Nanobody variants against nitrosocyanin

Target, bacterial nitrosocyanin: MRRLVTMLPVALSLIATSIPSASAAEPAAMTVTMVNVEYEGTKMWLPGTITVPKGAKVTVKLVNNVPSEPAQHGFAIPAYNVQEVVNRGEPKTVEFTADKAGVFPISCQLHPAHVAGQLVVVP

Starting nanobody: EVQLLESGGGEVQPGGSLRLSCAASGFTISDYVTSWYRQAPGKQREWVSTILQDGRTFWAESVKGRFTISRDNAKNTLYLQMSSLRAEDTAVYYCAKYGWKGDDDENGLGFYWGQGTLVTVKP

The predicted pose of the binder on its target:
């Protein structure tokens, strides 16, 4: 009566979890698409606000979809010396490093009446 | 202090030519986006032509092949060479500087204007 089940000691396998060596942190790499549009006669880049961490390498793909004349619209972030002119239907790319924290205007350097957007760089 | 002084306006016959000048002081013109605008009586100010810091030039379709923007960095002066002038080109022509210059609220988000020079194309 009663077989004693002898629990054999489970050999403790030393699972060496290697902690990866900390490598030098790569800056965040971010890609954002922004579209220039017209709504009720007003032109703007959308999204109107882009938010990035300080130190990010930012790539902005620019698409101009404004149907009215003129067919050229500017994309500028003066605080970062970013500026480009984008023809309707001819997408462009701009790149910059977001090395200053703060809130910075995004605007059209060609047409003062464009609604401004903003770049937010979070420390 | 940023100053822009336009000159070279006047009366001209249809098909004629004029050269507008914009003498800049308080900044180096090649460090900023600079442009020409015009305002006809009873109309909103409209964009004419732009030269970027890198020397690329852009123009409104209405002046394509007729107007040429240029600059002389040694004279710190922006030019608009106008040819094949038409009655619809009659306007006050303004030189403008675009660019962020720190925290100067008088200059805001980036358009600094001259006083303008009148161009009249006779009917």
């Amino acid at each position: 009566m009663r077989r004693l089940v002898t629990m054999l000691p489970v050999a403790l396998s030393l699972i060496a979890t290697s902690i990866p060596s900390a490598s030098a942190a790569e800056p965040a790499a971010m890609t954002v698409t922004m579209v220039n549009v017209e709504y009720e006669g007003t032109k703007m880049w959308l999204p109107g606000t882009i938010t990035v961490p300080k130190g990010a390498k930012v790539t902005v793909k620019l698409v101009n979809n404004v149907p009215s004349e003129p067919a050229q619209h500017g994309f500028a972030i003066p605080a970062y010396n970013v500026q480009e002119v984008v023809n309707r239907g001819e997408p462009k790319t701009v790149e910059f490093t977001a090395d200053k924290a703060g809130v910075f205007p995004i605007s059209c350097q060609l047409h003062p009446a464009h609604v401004a957007g903003q770049l937010v760089v979070v420390p | 202090e940023v100053q822009l002084l336009e000159s070279g306006g006047g009366e001209v016959q249809p098909g004629g030519s004029l050269r507008l000048s914009c003498a800049a002081s308080g900044f180096t013109i090649s460090d900023y986006v600079t442009s020409w605008y015009r305002q006809a009586p009873g109309k909103q100010r409209e964009w004419v032509s732009t030269i970027l810091q890198d020397g690329r030039t852009f123009w409104a379709e209405s002046v394509k092949g007729r107007f040429t923007i240029s600059r002389d960095n040694a004279k710190n002066t922006l030019y608009l060479q106008m040819s094949s002038l038409r009655a619809e080109d009659t306007a006050v022509y303004y030189c403008a500087k675009y660019g962020w210059k720190g925290d100067d609220d008088e200059n805001g988000l980036g358009f600094y204007w001259g006083q303008g020079t009148l161009v009249t194309v006779k009917p």

The site combines target strands bearing Gln83, Glu84 and Ser107, a short helix at Pro78 and Ala79, and a loop spanning Cys108 to Pro112. Binder framework residues Tyr37, Trp47 and Trp113 lie against that loop, CDR2 meets target Glu84 and Val85, and CDR3 reaches toward the helix. Structures and binding outcomes here are all computed, with nothing measured.

Numbering is sequential along each chain and follows no antibody scheme. Residues belong to the binder unless marked as the target's. Each step is compared with the reference, the best design so far.

Step 1 applies Thr57Ile + Trp59His in CDR2. Thr57 has no stable contact, and the Trp59 backbone hydrogen-bonds to target Gln72. Predicted binding is improved, and this becomes the reference. His59 keeps the backbone bond and Ile57 adds no lasting contact, so the contacts leave the gain unexplained.

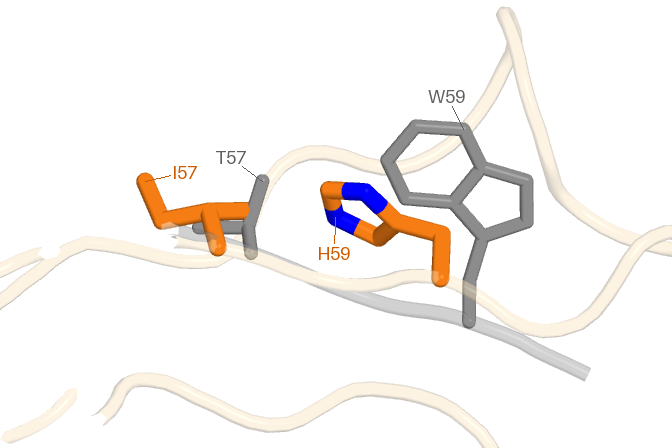
Thr57Ile + Trp59His, with old side chains gray and new ones orange; target residues, blue in close-ups, are too distant to appear here. Throughout, dashed lines are the polar contacts of just the one model drawn; the description keeps to bonds found in a majority of the models.

Step 2 tries Tyr98Val + Gly99Asn in CDR3. Tyr98 rests against target Ala76, Pro78 and Gln109 and hydrogen-bonds to target Ser107, while Gly99 has no regular partner. Computed binding goes up, and both changes are kept. Val98 retains only target Gln109, and Asn99 grazes target Pro78. Elsewhere, Gln53 gains a hydrogen bond to target Gln83 as Arg56 loses one, and Trp100 reaches target Ala76. This resettling may outweigh the lost tyrosine contacts.

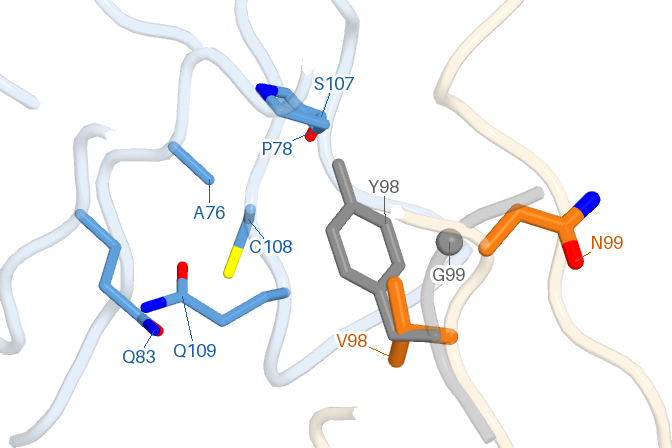
Tyr98Val + Gly99Asn beside target Ala76, Pro78, Ser107 and Gln109.

Step 3 is Gly102Tyr + Phe111Leu, both in CDR3. Gly102 makes no consistent contact, whereas the Phe111 ring covers target Gln109 and Pro112. Predicted binding is greatly reduced. Tyr102 meets target Pro105, but Leu111 holds only target Pro112, suggesting that leucine cannot replace the broad aromatic face.

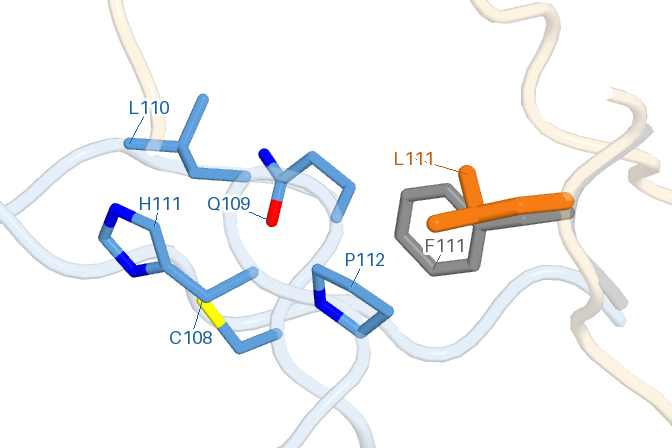
Phe111Leu beside target Gln109, His111 and Pro112.

Step 4 combines Gly102Tyr + Asp105Ser + Phe111Asp. Of the old residues, only Phe111 steadily engages the target, at its Gln109 and Pro112. Computed binding goes down sharply. Tyr102 skims target Pro78, Ser105 finds no partner, and Asp111 only brushes target Pro112. A short, charged side chain probably suits this proline surface poorly, although Gly102Tyr is shared with step 3 and may also cost binding.

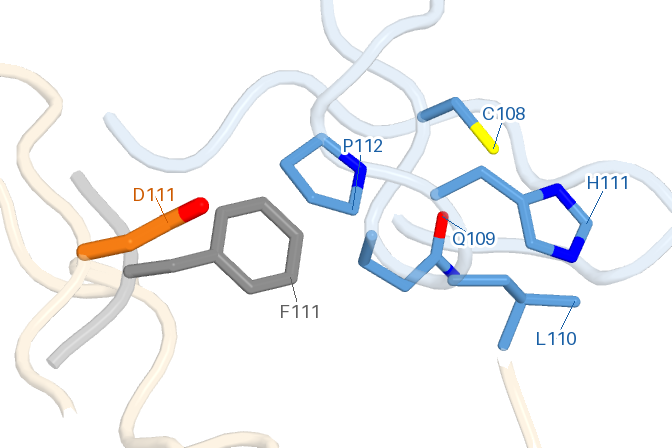
Phe111Asp at the target loop from Cys108 to Pro112.

Step 5 brings Asp54Lys + Leu109Asp + Phe111Met. Asp54 in CDR2 has no stable contact, Leu109 in CDR3 lies on target Ser107 and Ala116, and Phe111 covers the target loop. Predicted binding is much reduced. The variant has no reliable docked position; burying a carboxylate and removing the ring are both plausible costs.

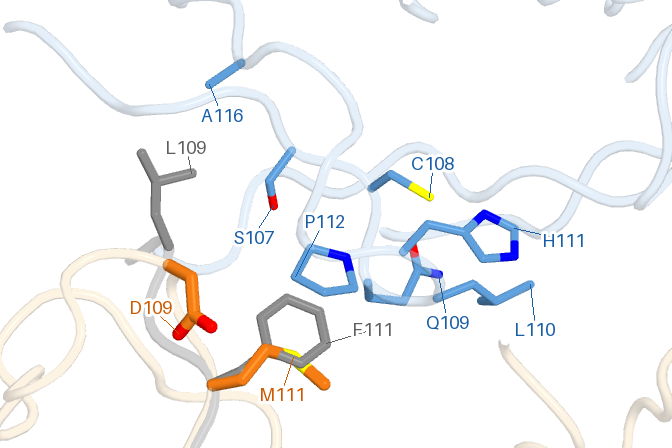
Leu109Asp + Phe111Met overlaid on the reference pose, with target Ser107, Gln109, Pro112 and Ala116.

Step 6 makes Gln53Arg + His59Tyr in CDR2. Gln53 hydrogen-bonds to target Gln83, and the His59 backbone to target Gln72. Computed binding goes down by a wide margin. Arg53 bonds to target Asn81 instead, and Tyr59 preserves the backbone bond. The switch of partner may matter, but other contacts are gained, so the size of the drop is unexplained.

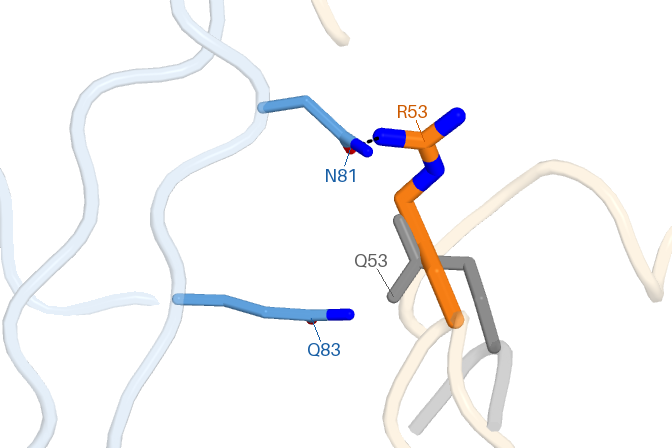
Gln53Arg with target Asn81 and Gln83.

Step 7 pairs Leu109Gly + Phe111Leu, changing the leucine on target Ser107 and Ala116 and the ring on target Gln109 and Pro112. Predicted binding is strongly reduced. No convincing complex emerges. Phe111Leu also features in step 3, which casts suspicion on it without isolating it.

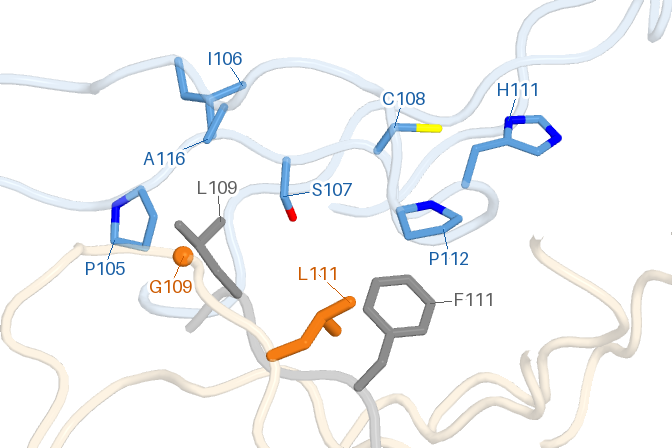
Leu109Gly + Phe111Leu near target Ser107, Pro112 and Ala116.

Step 8 tests Arg56Tyr + Leu109Phe. Arg56 in CDR2 forms a salt bridge with target Glu84, close to the like charge of target Lys92. Leu109 touches target Ser107 and Ala116. Computed binding goes down steeply, and the binder's placement is uncertain. Tyrosine cannot supply the charge pair, and phenylalanine may crowd position 109.

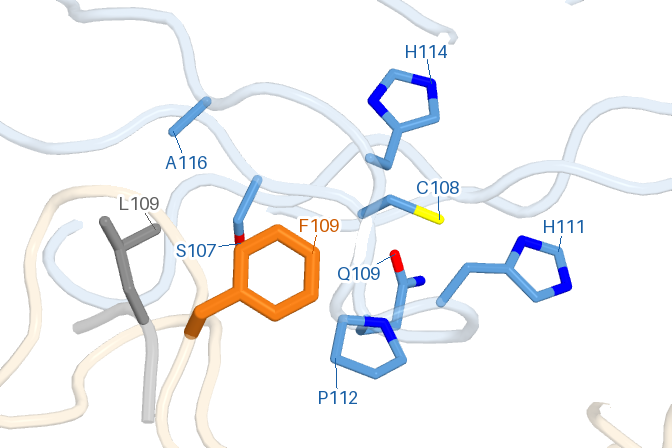
Leu109Phe overlaid on the reference pose, near target Ser107, His114 and Ala116.

Step 9 introduces Arg56Ala + Asp103Arg + Gly108Ala. Arg56 pairs with target Glu84; in CDR3, Asp103 lacks a regular contact and Gly108 skims target Pro78, Pro105 and Ser107. Predicted binding is greatly reduced, with no dependable pose. Removal of the salt bridge is a suspect shared with step 8, though either CDR3 change could disturb the loop.

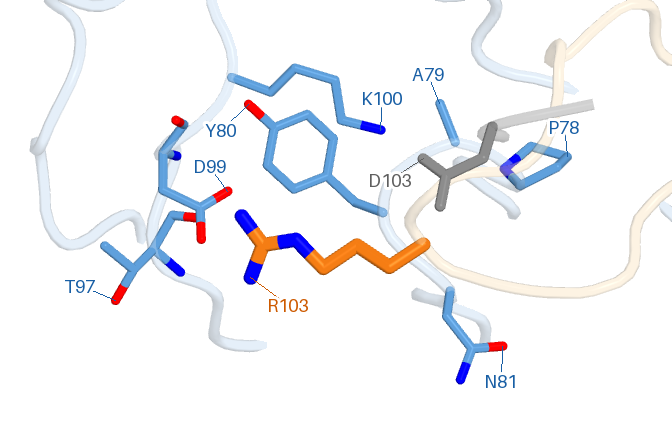
Asp103Arg overlaid on the reference pose, near target Pro78, Ala79, Tyr80 and Asn81.

Step 10 is Phe58Arg + Val98Leu. Phe58 in CDR2 leans on target Val85, and Val98 on target Gln109. Computed binding goes far down. The complex is too uncertain to read, but arginine is probably a poor partner for nonpolar valine, and leucine may fit badly at 98.

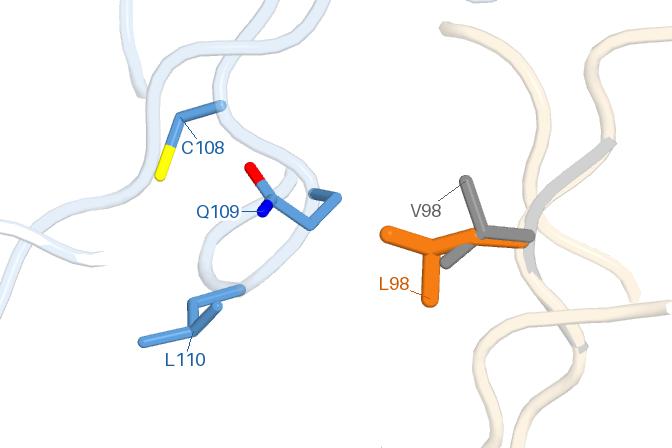
Val98Leu overlaid on the reference pose, with target Cys108, Gln109 and Leu110.

Step 11 applies Val98Pro + Gly102Ala. Val98 touches target Gln109, while Gly102 has no lasting contact. Predicted binding is heavily reduced, and no clear docking results. Proline removes a backbone hydrogen-bond donor and restricts the chain, which could distort the base of CDR3.

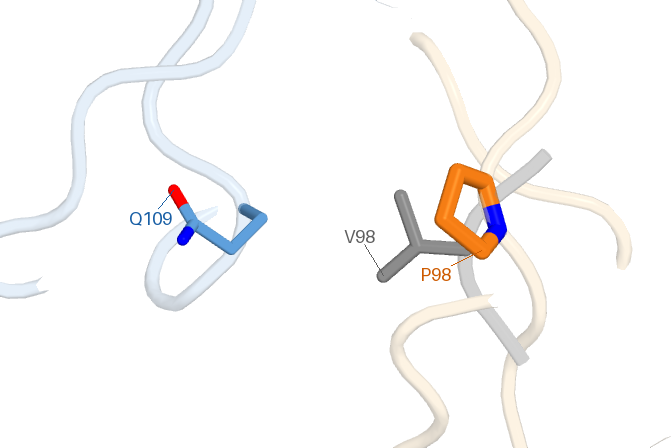
Val98Pro beside target Gln109.

Step 12, still working from the step 2 reference, makes Val98Tyr + Lys101Leu + Leu109Gly. Val98 meets target Gln109, Lys101 grazes target Pro78, and Leu109 lies on target Ser107 and Ala116. Predicted binding is improved, giving a new reference. Tyr98 recovers target Ala76 and Pro78 and its hydrogen bond to target Ser107. Leu101 settles against target Pro78, Ala79 and Asn81, a largely nonpolar patch suited to leucine. Gly109 only brushes the target, but Asn107 now bonds to the backbone of target Val103 and rests on target Pro105. Glycine may give CDR3 room to settle, though no change can be credited alone.

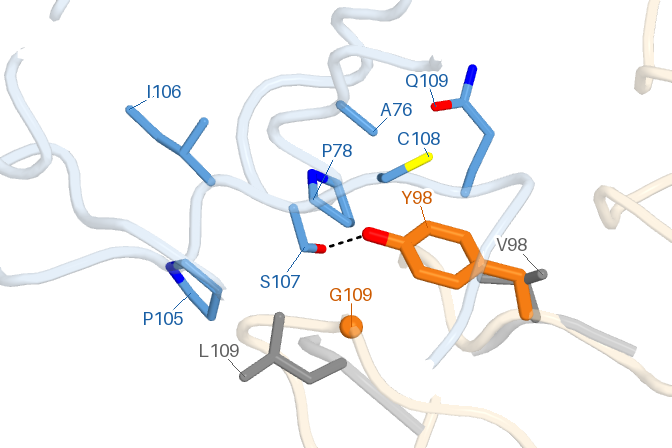
Val98Tyr + Leu109Gly among target Ala76, Pro78, Pro105, Ser107 and Gln109.

Step 13 tries Tyr98Ile + Asn107Phe + Phe111Thr. Tyr98 bridges the target helix and target Ser107, Asn107 lies along target Val103 to Pro105, and Phe111 covers target Gln109, His111 and Pro112. Computed binding goes down sharply, leaving no trustworthy pose. Replacing two interface rings and a hydrogen-bonding asparagine probably removes too much support.

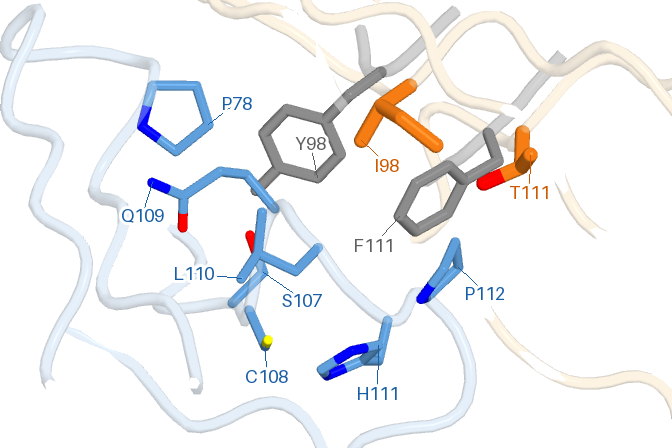
Tyr98Ile + Phe111Thr with target Pro78, Ser107, Gln109 and Pro112.

Step 14 combines Ser35Asp + Gly109Ala. Ser35 in CDR1 lightly touches target Gln109, and Gly109 skims target Pro78 and Ser107. Predicted binding is much reduced, and the docking is unresolved. Aspartate may bury an unpaired charge, or this CDR3 arrangement may lack room for a methyl group, although earlier references accommodate leucine at 109.

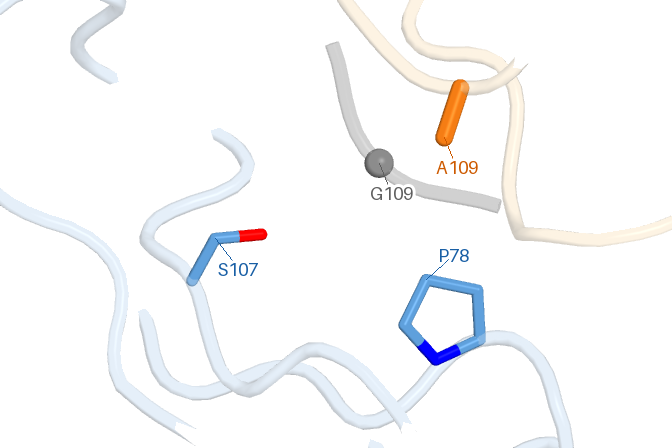
Gly109Ala overlaid on the reference pose, beside target Pro78 and Ser107.

Step 15 makes Asn107Ile + Phe111Val. Asn107 bonds to the target Val103 backbone and touches target Phe104 and Pro105; Phe111 spans target Gln109, His111 and Pro112. Computed binding goes down a long way. Ile107 keeps the packing without the hydrogen bond, Val111 reaches only target Pro112, and Tyr37 loses its packing against target Leu110. Both the missing amide and the smaller surface probably contribute.

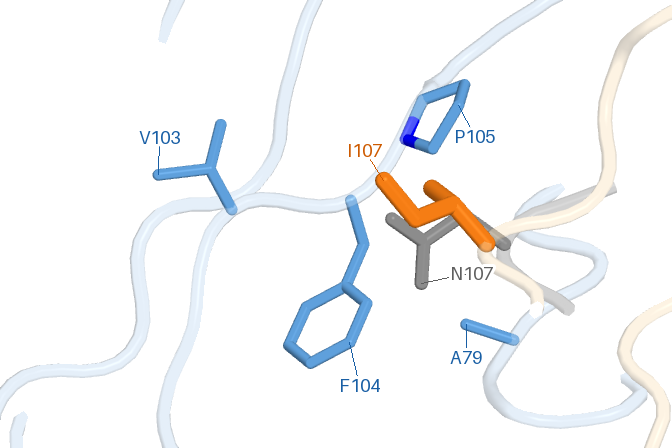
Asn107Ile near target Val103, Phe104 and Pro105.

Step 16 tests Tyr98Trp + Leu101Lys. Both old residues lie against the target helix, and Tyr98 also bonds to target Ser107. Predicted binding is strongly reduced. Trp98 covers similar ground without that bond, Lys101 holds no stable contact, and Trp100 loses target Ala76 and its hydrogen bond to target Asn81. The tyrosine hydroxyl and nonpolar leucine may help seat this whole stretch.

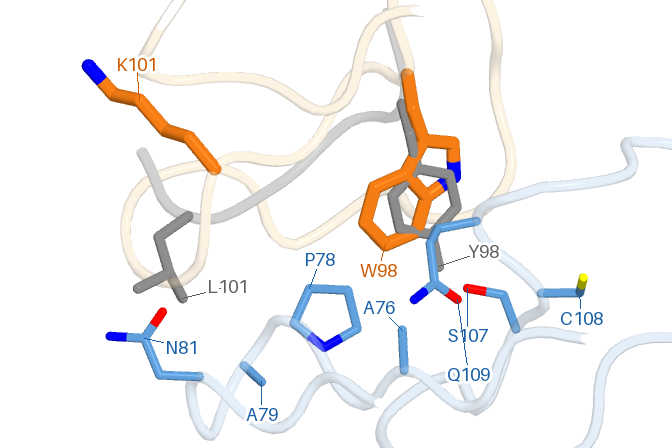
Tyr98Trp + Leu101Lys with target Pro78, Ala79, Asn81 and Ser107.

Step 17 is Val33Thr + Gly108Asn. Val33 in CDR1 rests on target Gln109, and Gly108 grazes target Pro78 and Pro105. Computed binding goes down steeply. Thr33 keeps its contact and adds a hydrogen bond to target Gln83, but Leu52 and Gln53 both lose that residue. Asn108 makes only glancing contacts. The new bond may displace better ones, or the loop may need glycine at 108.

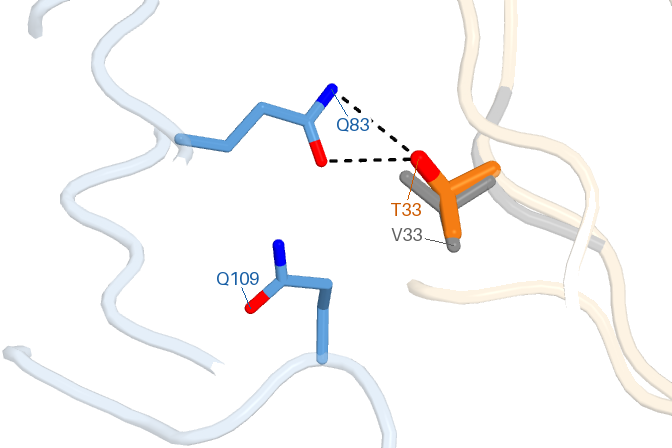
Val33Thr beside target Gln83 and Gln109.

The best design overall is the step 12 reference, with predicted binding greatly improved over the start. It carries Thr57Ile + Trp59His + Gly99Asn + Lys101Leu + Leu109Gly, with position 98 back at tyrosine.

Final sequence: EVQLLESGGGEVQPGGSLRLSCAASGFTISDYVTSWYRQAPGKQREWVSTILQDGRIFHAESVKGRFTISRDNAKNTLYLQMSSLRAEDTAVYYCAKYNWLGDDDENGGGFYWGQGTLVTVKP

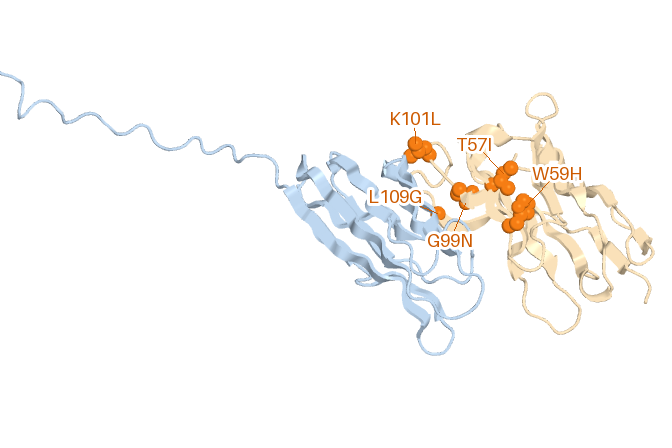
The whole final complex, with the target pale blue, the binder pale orange and side chains that differ from the start as orange spheres.

The predictions favor aromatic cover of the target loop from Gln109 to Pro112, supplied by Tyr37, Trp47, Phe111 and Trp113. Around the target helix they favor Trp100, nonpolar Leu101 and Tyr98, whose hydroxyl can bond to target Ser107, although valine serves at 98 in one reference. The preferred polar partners are Arg56 for target Glu84, Gln53 for target Gln83 and Asn107 for the target Val103 backbone, with Phe58 covering target Val85. Glycines at 102, 108 and 109 accompany the best CDR3 arrangement.

The predictions argue against replacing the Phe111 ring or the Arg56 charge, placing charges on packed surfaces, and trading an established hydrogen bond for bulk or a competing bond. Because every step changes several residues, each of these preferences remains an inference.